The target is the C-terminal domain of a probable glutathione S-transferase from the fungus Coccidioides immitis. Its binding site is a mostly helical surface, with a nonpolar patch bordered by polar and charged side chains.

Target sequence: NPVARAHVRTICNIIACDVQPVTNLKIQKKVKALDGDPTVWSRDLATQGFGAVEKLLELSAGRFCVGDEITLADVCLVPAVWAAERVGMDLARFPITKRVFEEMLKEEAVQKAHWQKQEDTPE

Starting design, a 76-residue minibinder: MTKEDLEEMKKLAEIRINKNDFSFEDYSDEELKEMLRKAFPKAFKKIKTKKDMLYTMIRALGIINRVSQGEKPKLN

The two are predicted to dock like this:
């Protein structure tokens, strides 16, 4: 489905190209050197980026980011949410994103990929 | 997920590696990017099922995100 593929690519591109580069370590160090708070900086920009993602999900989401099947958009979304949570972004502000993220967490493979927690029982 | 989705994922991972400006005192940006590239292809060699693909892709992107945010790489 060409429309569905376009939604997938757009969501992935926002995450990979617009959110992640402005929250990286080099930018964080620049913020700190200017007497700013790099965590607040990263949180604010992640929040703005997920605002854009939430708007796209209003158009495309079913059970997952685009319809009812796991796509590359979901694969990109999960680690991006984890990174945003590390800097304190409030996921509750983005209900569709939160719902899709939680649906992805039901997958055992996703739980096992979690960067911080690996002690799931049962396996 | 299809073979086309896997190739698109690799392309997006390369974009993120190349657009992230990594800077650790002990490593140059190019050394960090190369370490991430080695880890990425190594992880994808173990994929046999869709669940393996999902796990591997999410873990690889998670590592890239953590390194870009200042964690020291543990990549071989």
């Amino acid at each position: 489905n060409p429309v569905a593929r376009a939604h997938v690519r757009t969501i992935c591109n926002i995450i990979a190209c617009d959110v992640q580069p402005v929250t990286n370590l080099k930018i964080q160090k620049k913020v700190k050197a200017l007497d700013g708070d790099p965590t607040v900086w990263s949180r604010d920009l992640a929040t703005q980026g997920f605002g854009a993602v939430e708007k796209l999900l209003e158009l495309s989401a079913g059970r997952f980011c685009v319809g009812d099947e796991i796509t590359l958009a979901d694969v990109c979304l999960v680690p991006a949410v984890w990174a945003a949570e590390r800097v304190g972004m409030d996921l509750a502000r983005f209900p569709i994103t939160k719902r899709v993220f939680e649906e992805m967490l039901k997958e055992e493979a996703v739980q096992k990929a979690h960067w911080q927690k690996q002690e799931d029982t049962p396996e | 997920m299809t073979k086309e989705d896997l190739e698109e994922m690799k392309k997006l991972a390369e974009i993120r590696i190349n657009k992230n400006d990594f800077s650790f005192e002990d490593y140059s940006d190019e050394e960090l990017k190369e370490m991430l590239r080695k880890a990425f292809p190594k992880a994808f060699k173990k994929i046999k099922t869709k669940k393996d693909m999902l796990y591997t892709m999410i873990r690889a992107l998670g590592i890239i995100n953590r390194v870009s945010q200042g964690e020291k790489p543990k990549l071989n």

All structures and outcomes here come from computation, not measurement.

Initially, the binder's first helix lies against target Leu72, Ala16 and Gln20, while its third covers target Val75, Val78, Pro79 and Val110. Each mutant is made from, and compared with, the best design so far, called the incumbent. Mutations carry forward only when a mutant takes its place.

## Mutant 1: positions 21 and 62

Changing binder Asp21 to Gln and Gly62 to Met is expected to reduce affinity. Asp21, in a loop, forms a salt bridge with target Lys26, and Gly62, in the third helix, grazes target Pro79. The mutant cannot be placed reliably, so lost charge pairing and added bulk remain only possible causes.

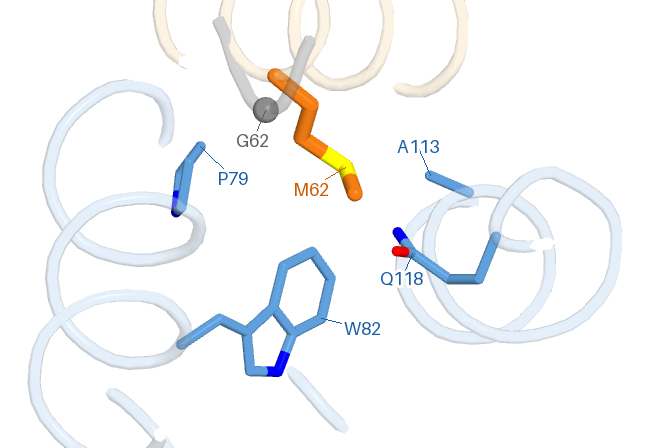
Gly62 to Met, with the old side chain gray, the new one orange, and target Pro79, Trp82, Ala113 and Gln118 blue. Dashes in these pictures mark polar contacts in a single prediction; the description keeps to bonds found in a majority of the models.

## Mutant 2: positions 55 and 58

With Tyr55 to Glu and Ile58 to Met, both in the third helix, predicted affinity is lower. The tyrosine rests on target Lys112 and Ala113, and the isoleucine sits among target Val75, Val78, Trp82 and Val110. Either mutation could disturb this packing, but no dependable model of the complex emerges.

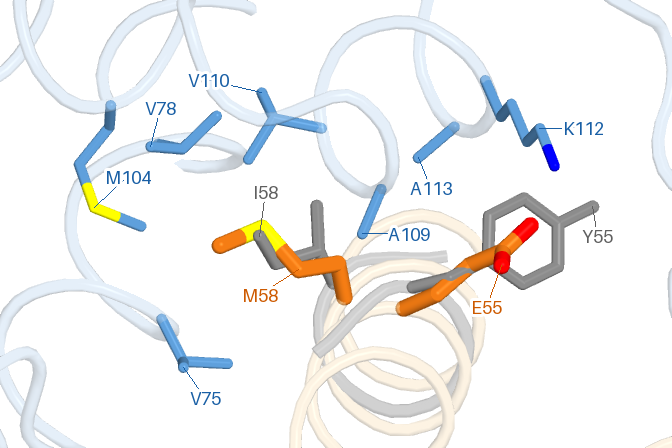
Tyr55 to Glu and Ile58 to Met, with target Val75, Val78, Val110, Lys112 and Ala113.

## Mutant 3: position 65

Asn65 to Asp is expected to reduce affinity. From the third helix, the asparagine hydrogen-bonds to the backbone of target Pro79. Aspartate cannot donate that bond, which may matter in this arrangement, although the mutant's position on the target is uncertain.

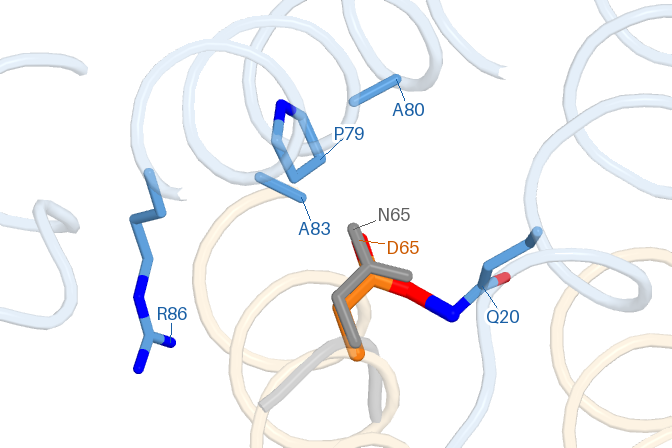
Asn65 to Asp, with target Gln20, Pro79, Ala80, Ala83 and Arg86.

## Mutant 4: position 19

Lys19 to Leu, in the first helix, lowers predicted affinity. The lysine only brushes target Cys17, and the mutant has no well-defined binding mode. So faint a contact does not explain the loss, and the starting design remains the incumbent.

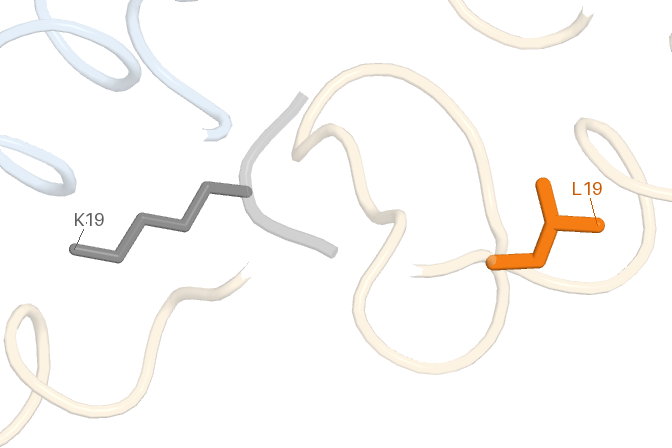
Lys19 to Leu, with the old binder laid onto the new pose and no target residue near enough to draw.

## Mutant 5: position 16

Arg16 to Met is expected to enhance affinity, and this mutant becomes the incumbent. In the first helix, the arginine lies against target Ala16 and hydrogen-bonds to target Gln20, whereas the methionine only skims target Leu72 and Val75.

The whole binder shifts. Its Phe22 reaches target Leu72 and its Asp26 pairs with target Arg5, while its Glu8 loses a salt bridge to target Arg9. The benefit may owe more to this repositioning than to the methionine's own contacts.

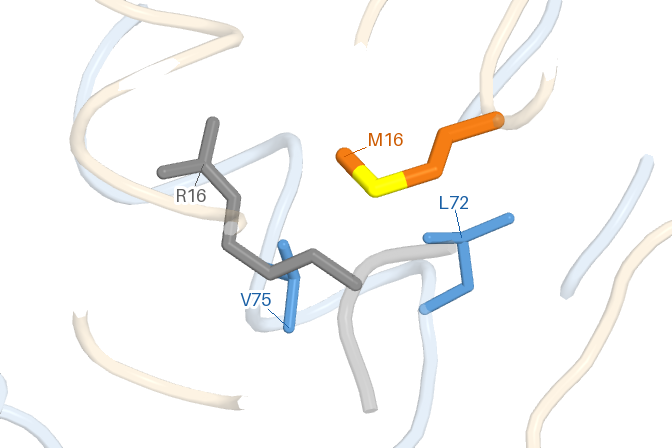
Arg16 to Met, with the old binder laid onto the new pose, beside target Leu72 and Val75.

## Mutant 6: positions 24 and 65

When Phe24 to Asn accompanies Asn65 to Tyr, predicted affinity is much higher, and both mutations are kept. The loop residue Phe24 packs against target Thr71 and Val75, but its replacement finds no lasting partner. Asn65, which in the incumbent hydrogen-bonds to target Gln20, gives way to a ring spanning target Gln20, Pro79, Ala80 and Ala83.

Proline and alanine offer a surface well suited to an aromatic ring. However, the binder also moves again, returning its Met9 to target Leu72, and neither mutation can be credited alone.

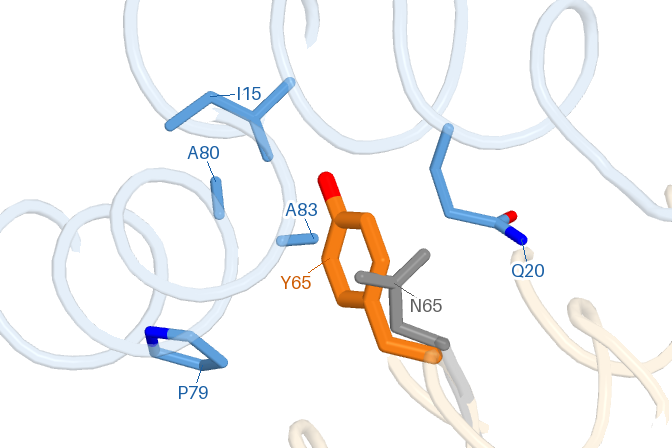
Asn65 to Tyr, with target Ile15, Gln20, Pro79, Ala80 and Ala83.

## Mutant 7: positions 21 and 69

Together, Asp21 to Asn and Gln69 to Asn are expected to reduce affinity. Asn21 still touches target Lys26 but lacks the charge for a salt bridge. In the third helix, the shorter Asn69 keeps a hydrogen bond to target Gln28 and loses the one to the backbone of target Thr23. Either loss could be responsible.

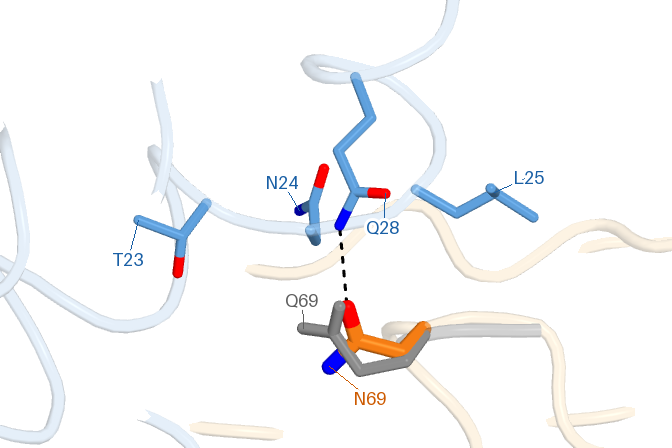
Gln69 to Asn, with target Thr23, Asn24, Leu25 and Gln28.

## Mutant 8: position 58

For Ile58 to Leu, predicted affinity is lower. Leucine retains target Val75, Val78 and Val110 but lets go of target Trp82 and Ala113, and nearby binder Leu54 also loses some packing. Since the two side chains are isomers, this hydrophobic patch appears sensitive to shape, here the position of a branch.

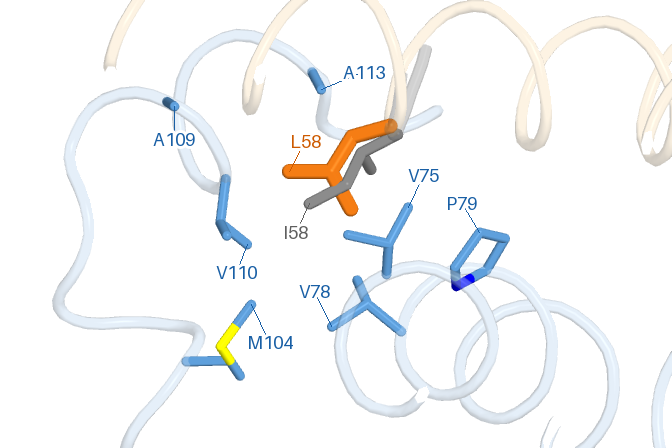
Ile58 to Leu, with target Val75, Val78, Pro79, Val110 and Ala113.

## Mutant 9: position 9

Met9 to Phe is expected to enhance affinity and is carried forward. From the first helix, methionine touches target Leu72, while phenylalanine also covers target Val75. Binder Met1 and Met57 close in on target Leu72 as well, suggesting that the ring completes a hydrophobic cluster.

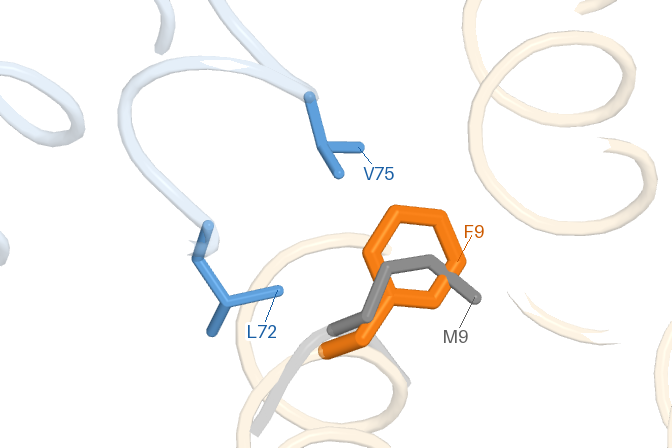
Met9 to Phe, with target Leu72 and Val75.

## Mutant 10: positions 19 and 28

Lys19 to Gly with Ser28 to Thr leaves predicted affinity essentially unchanged, so the incumbent stays. The lysine now lies against target Cys17 and Pro21, and glycine keeps only a trace of the latter contact. Binder position 28, in a loop, has no stable partner either way. The lysine's packing seems to contribute little.

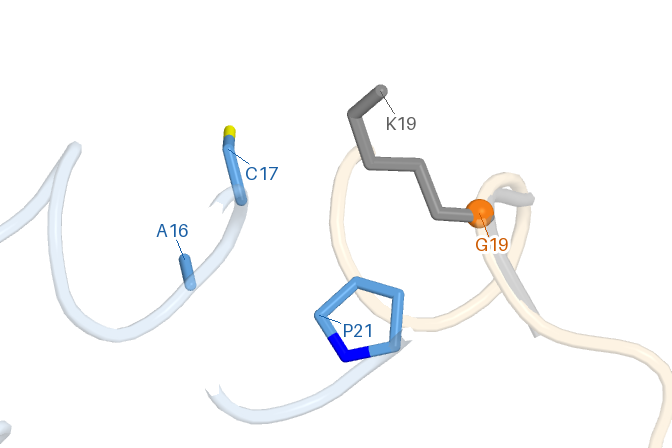
Lys19 to Gly, with target Ala16, Cys17 and Pro21.

## Mutant 11: positions 19 and 41

With Lys19 to Gln and Pro41 to Lys, predicted affinity is slightly higher, and both enter the incumbent. Glutamine stays against target Pro21 and adds hydrogen bonds to target Gln20 and the backbone of target Ala16. Position 41, in the binder's second helix, makes no persistent contact before or after. The amide's bonds are a plausible cause, though replacing a helical proline could also help.

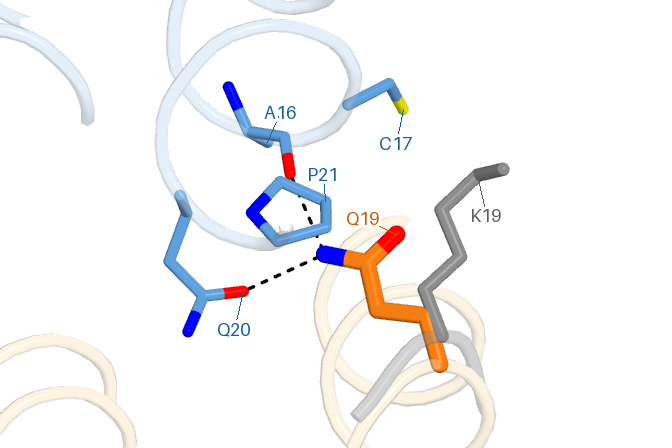
Lys19 to Gln, with target Ala16, Cys17, Gln20 and Pro21.

## Mutant 12: position 9

Phe9 to Trp is expected to reduce affinity. The larger ring keeps target Leu72 but loses target Val75, and binder Met1 slips off target Ile70 and Leu72. The indole is probably too bulky, or unsuitably shaped, for the space that phenylalanine fills.

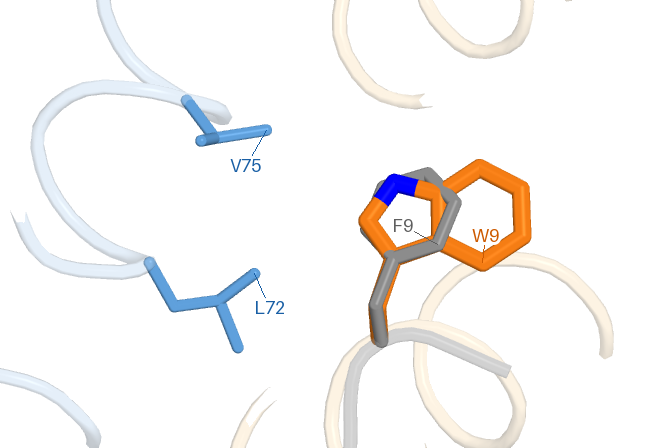
Phe9 to Trp, with target Leu72 and Val75.

## Mutant 13: positions 15 and 19

Ile15 to Leu and Gln19 to Leu, both in the first helix, give about the same predicted affinity. Either residue at binder position 15 scarcely reaches target Cys17. Leu19 exchanges the glutamine's hydrogen bonds for packing across target Cys17 and Pro21, which may roughly compensate.

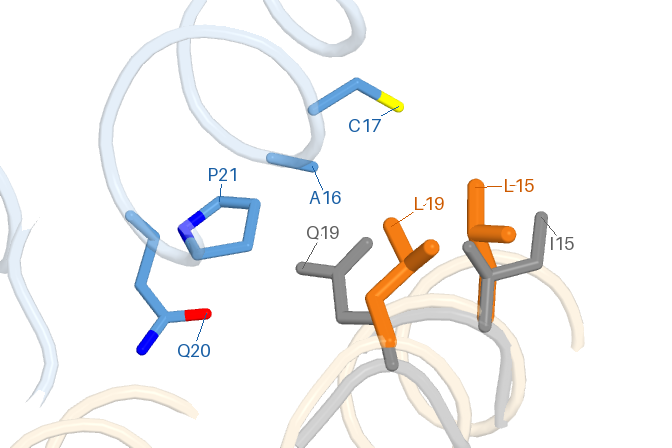
Ile15 to Leu and Gln19 to Leu, with target Ala16, Cys17, Gln20 and Pro21.

## Mutant 14: positions 15 and 19

Combining Ile15 to Lys with Gln19 to Ile is expected to have little effect on affinity. Lys15 meets target Cys17 more fully and hydrogen-bonds to target Asn13, while Ile19 keeps only the contact with target Pro21. Gains and losses may cancel, or both may be minor.

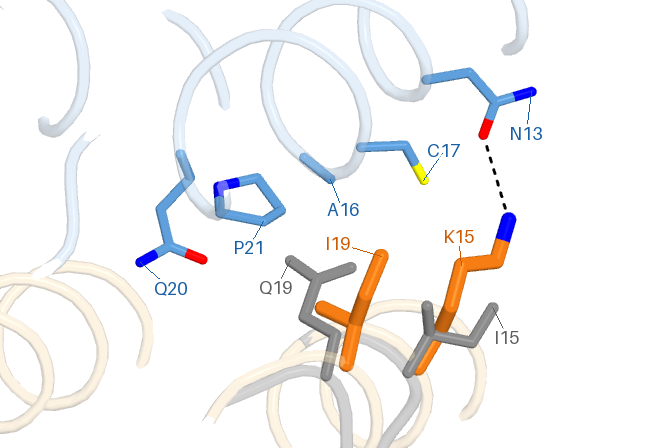
Ile15 to Lys and Gln19 to Ile, with target Asn13, Ala16, Cys17, Gln20 and Pro21.

## Mutant 15: position 9

After Phe9 to Met, predicted affinity is lower. The side chain holds target Leu72 but no longer reaches target Val75, and binder Met1 and Met57 withdraw from target Leu72. This reversal of mutant 9 supports the idea that the phenyl ring organizes the packing around it.

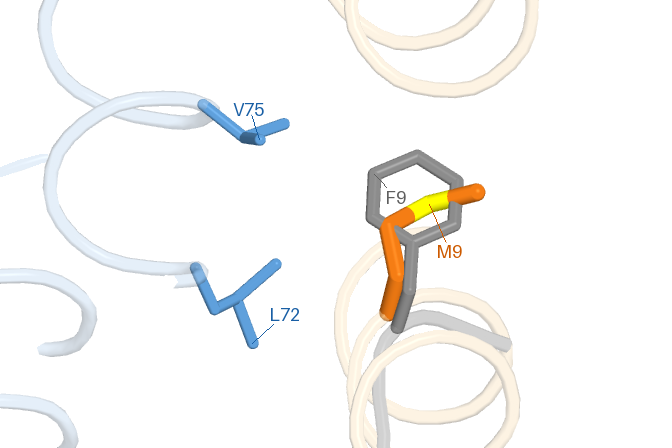
Phe9 to Met, with target Leu72 and Val75.

## Mutant 16: position 59

Arg59 to Ser makes no appreciable difference to predicted affinity. At this third-helix position, both side chains make only glancing contact with target Ala113, so the arginine's length and charge appear dispensable.

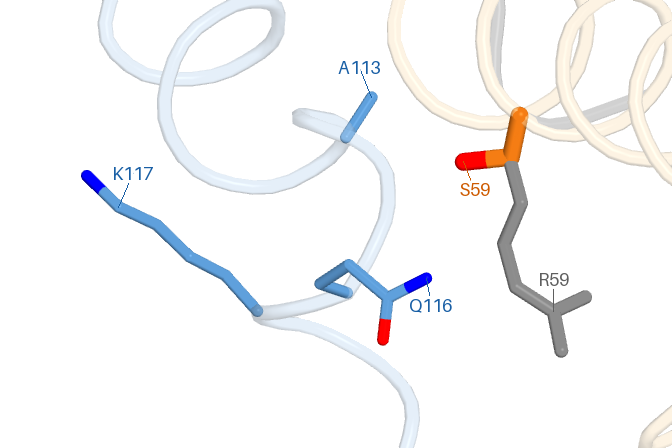
Arg59 to Ser, with target Ala113, Gln116 and Lys117.

## Mutant 17: positions 24 and 65

With Asn24 to Phe and Tyr65 to Asp, predicted affinity is about the same. Neither residue at binder position 24 settles on the target. Asp65 gives up the tyrosine's broad packing and forms a salt bridge with target Arg86, which binder Glu71 releases, while binder Asp21 pairs with target Lys26.

Charge pairing may offset the lost ring. Because aspartate here lowers predicted affinity in mutant 3, its effect seems to depend on the surrounding sequence and pose.

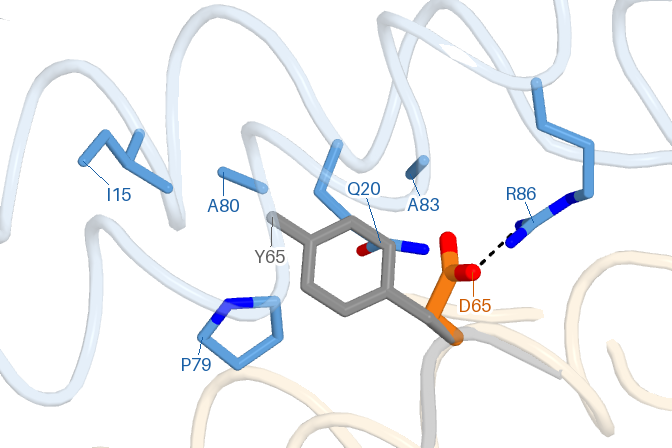
Tyr65 to Asp, with target Gln20, Pro79, Ala80, Ala83 and Arg86.

## Mutant 18: position 19

Gln19 to Leu is expected to leave affinity much as it is, and the incumbent stands. Hydrogen bonds to target Ala16 and Gln20 give way to packing against target Cys17, with target Pro21 retained. Leucine is tolerated here but not in mutant 4, perhaps because the rest of the interface now holds the binder in place.

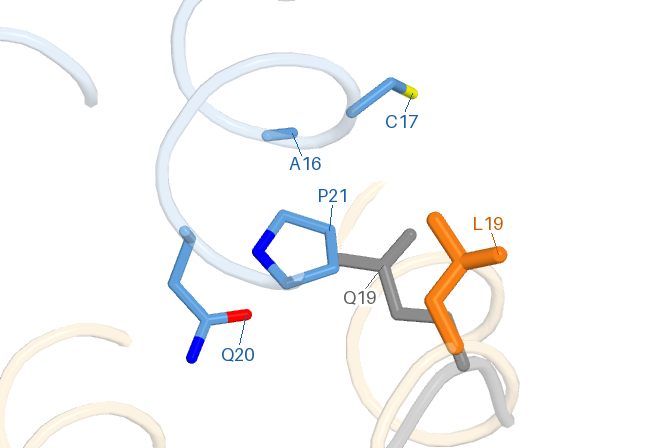
Gln19 to Leu, with target Ala16, Cys17, Gln20 and Pro21.

## The resulting design

The best design overall is mutant 11, whose predicted affinity is far higher than that of the start and whose interface is modelled with confidence. It carries Met9 to Phe, Arg16 to Met, Lys19 to Gln, Phe24 to Asn, Pro41 to Lys and Asn65 to Tyr.

Final sequence: MTKEDLEEFKKLAEIMINQNDFSNEDYSDEELKEMLRKAFKKAFKKIKTKKDMLYTMIRALGIIYRVSQGEKPKLN

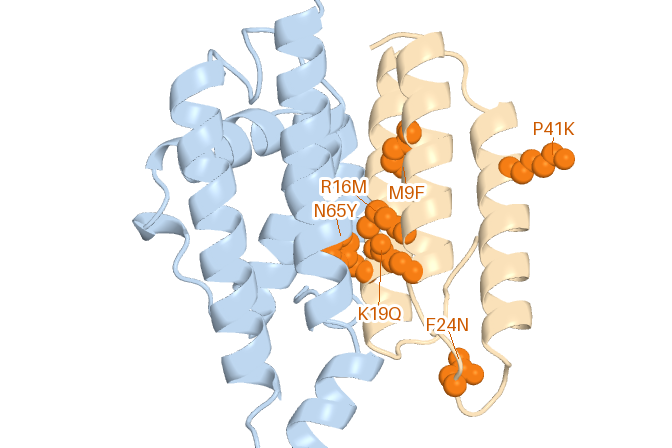
The final complex, with the target pale blue, the binder pale orange, and side chains that differ from the start as orange spheres.

The predictions favor closely fitted nonpolar side chains over target Leu72, Val75, Val78, Pro79 and Val110, supplied by binder Met1, Phe9, Leu54, Met57, Ile58 and Leu61. Position 9 does better with phenylalanine than with methionine or tryptophan, and position 58 with isoleucine than with leucine. Methionine is preferred to arginine at binder position 16. Binder Tyr65, covering target Pro79, Ala80 and Ala83, is favored together with Asn24, although Asp65 with Phe24 does about as well in the final background.

Around this core, the modelled interface uses polar groups: binder Gln19, Asn20, Ser68 and Gln69 hydrogen-bond along the target stretch from Ala16 to Gln28, and binder Glu8 and Glu71 pair with target Arg9 and Arg86. Once this interface is established, binder positions 15, 19 and 59 accept varied chemistry.

The predictions argue against reshaping the side chains at binder positions 9 and 58. More tentatively, since the evidence comes from paired mutations, they also argue against neutralizing binder Asp21, shortening Gln69, enlarging Gly62 or replacing Tyr55 with an acid.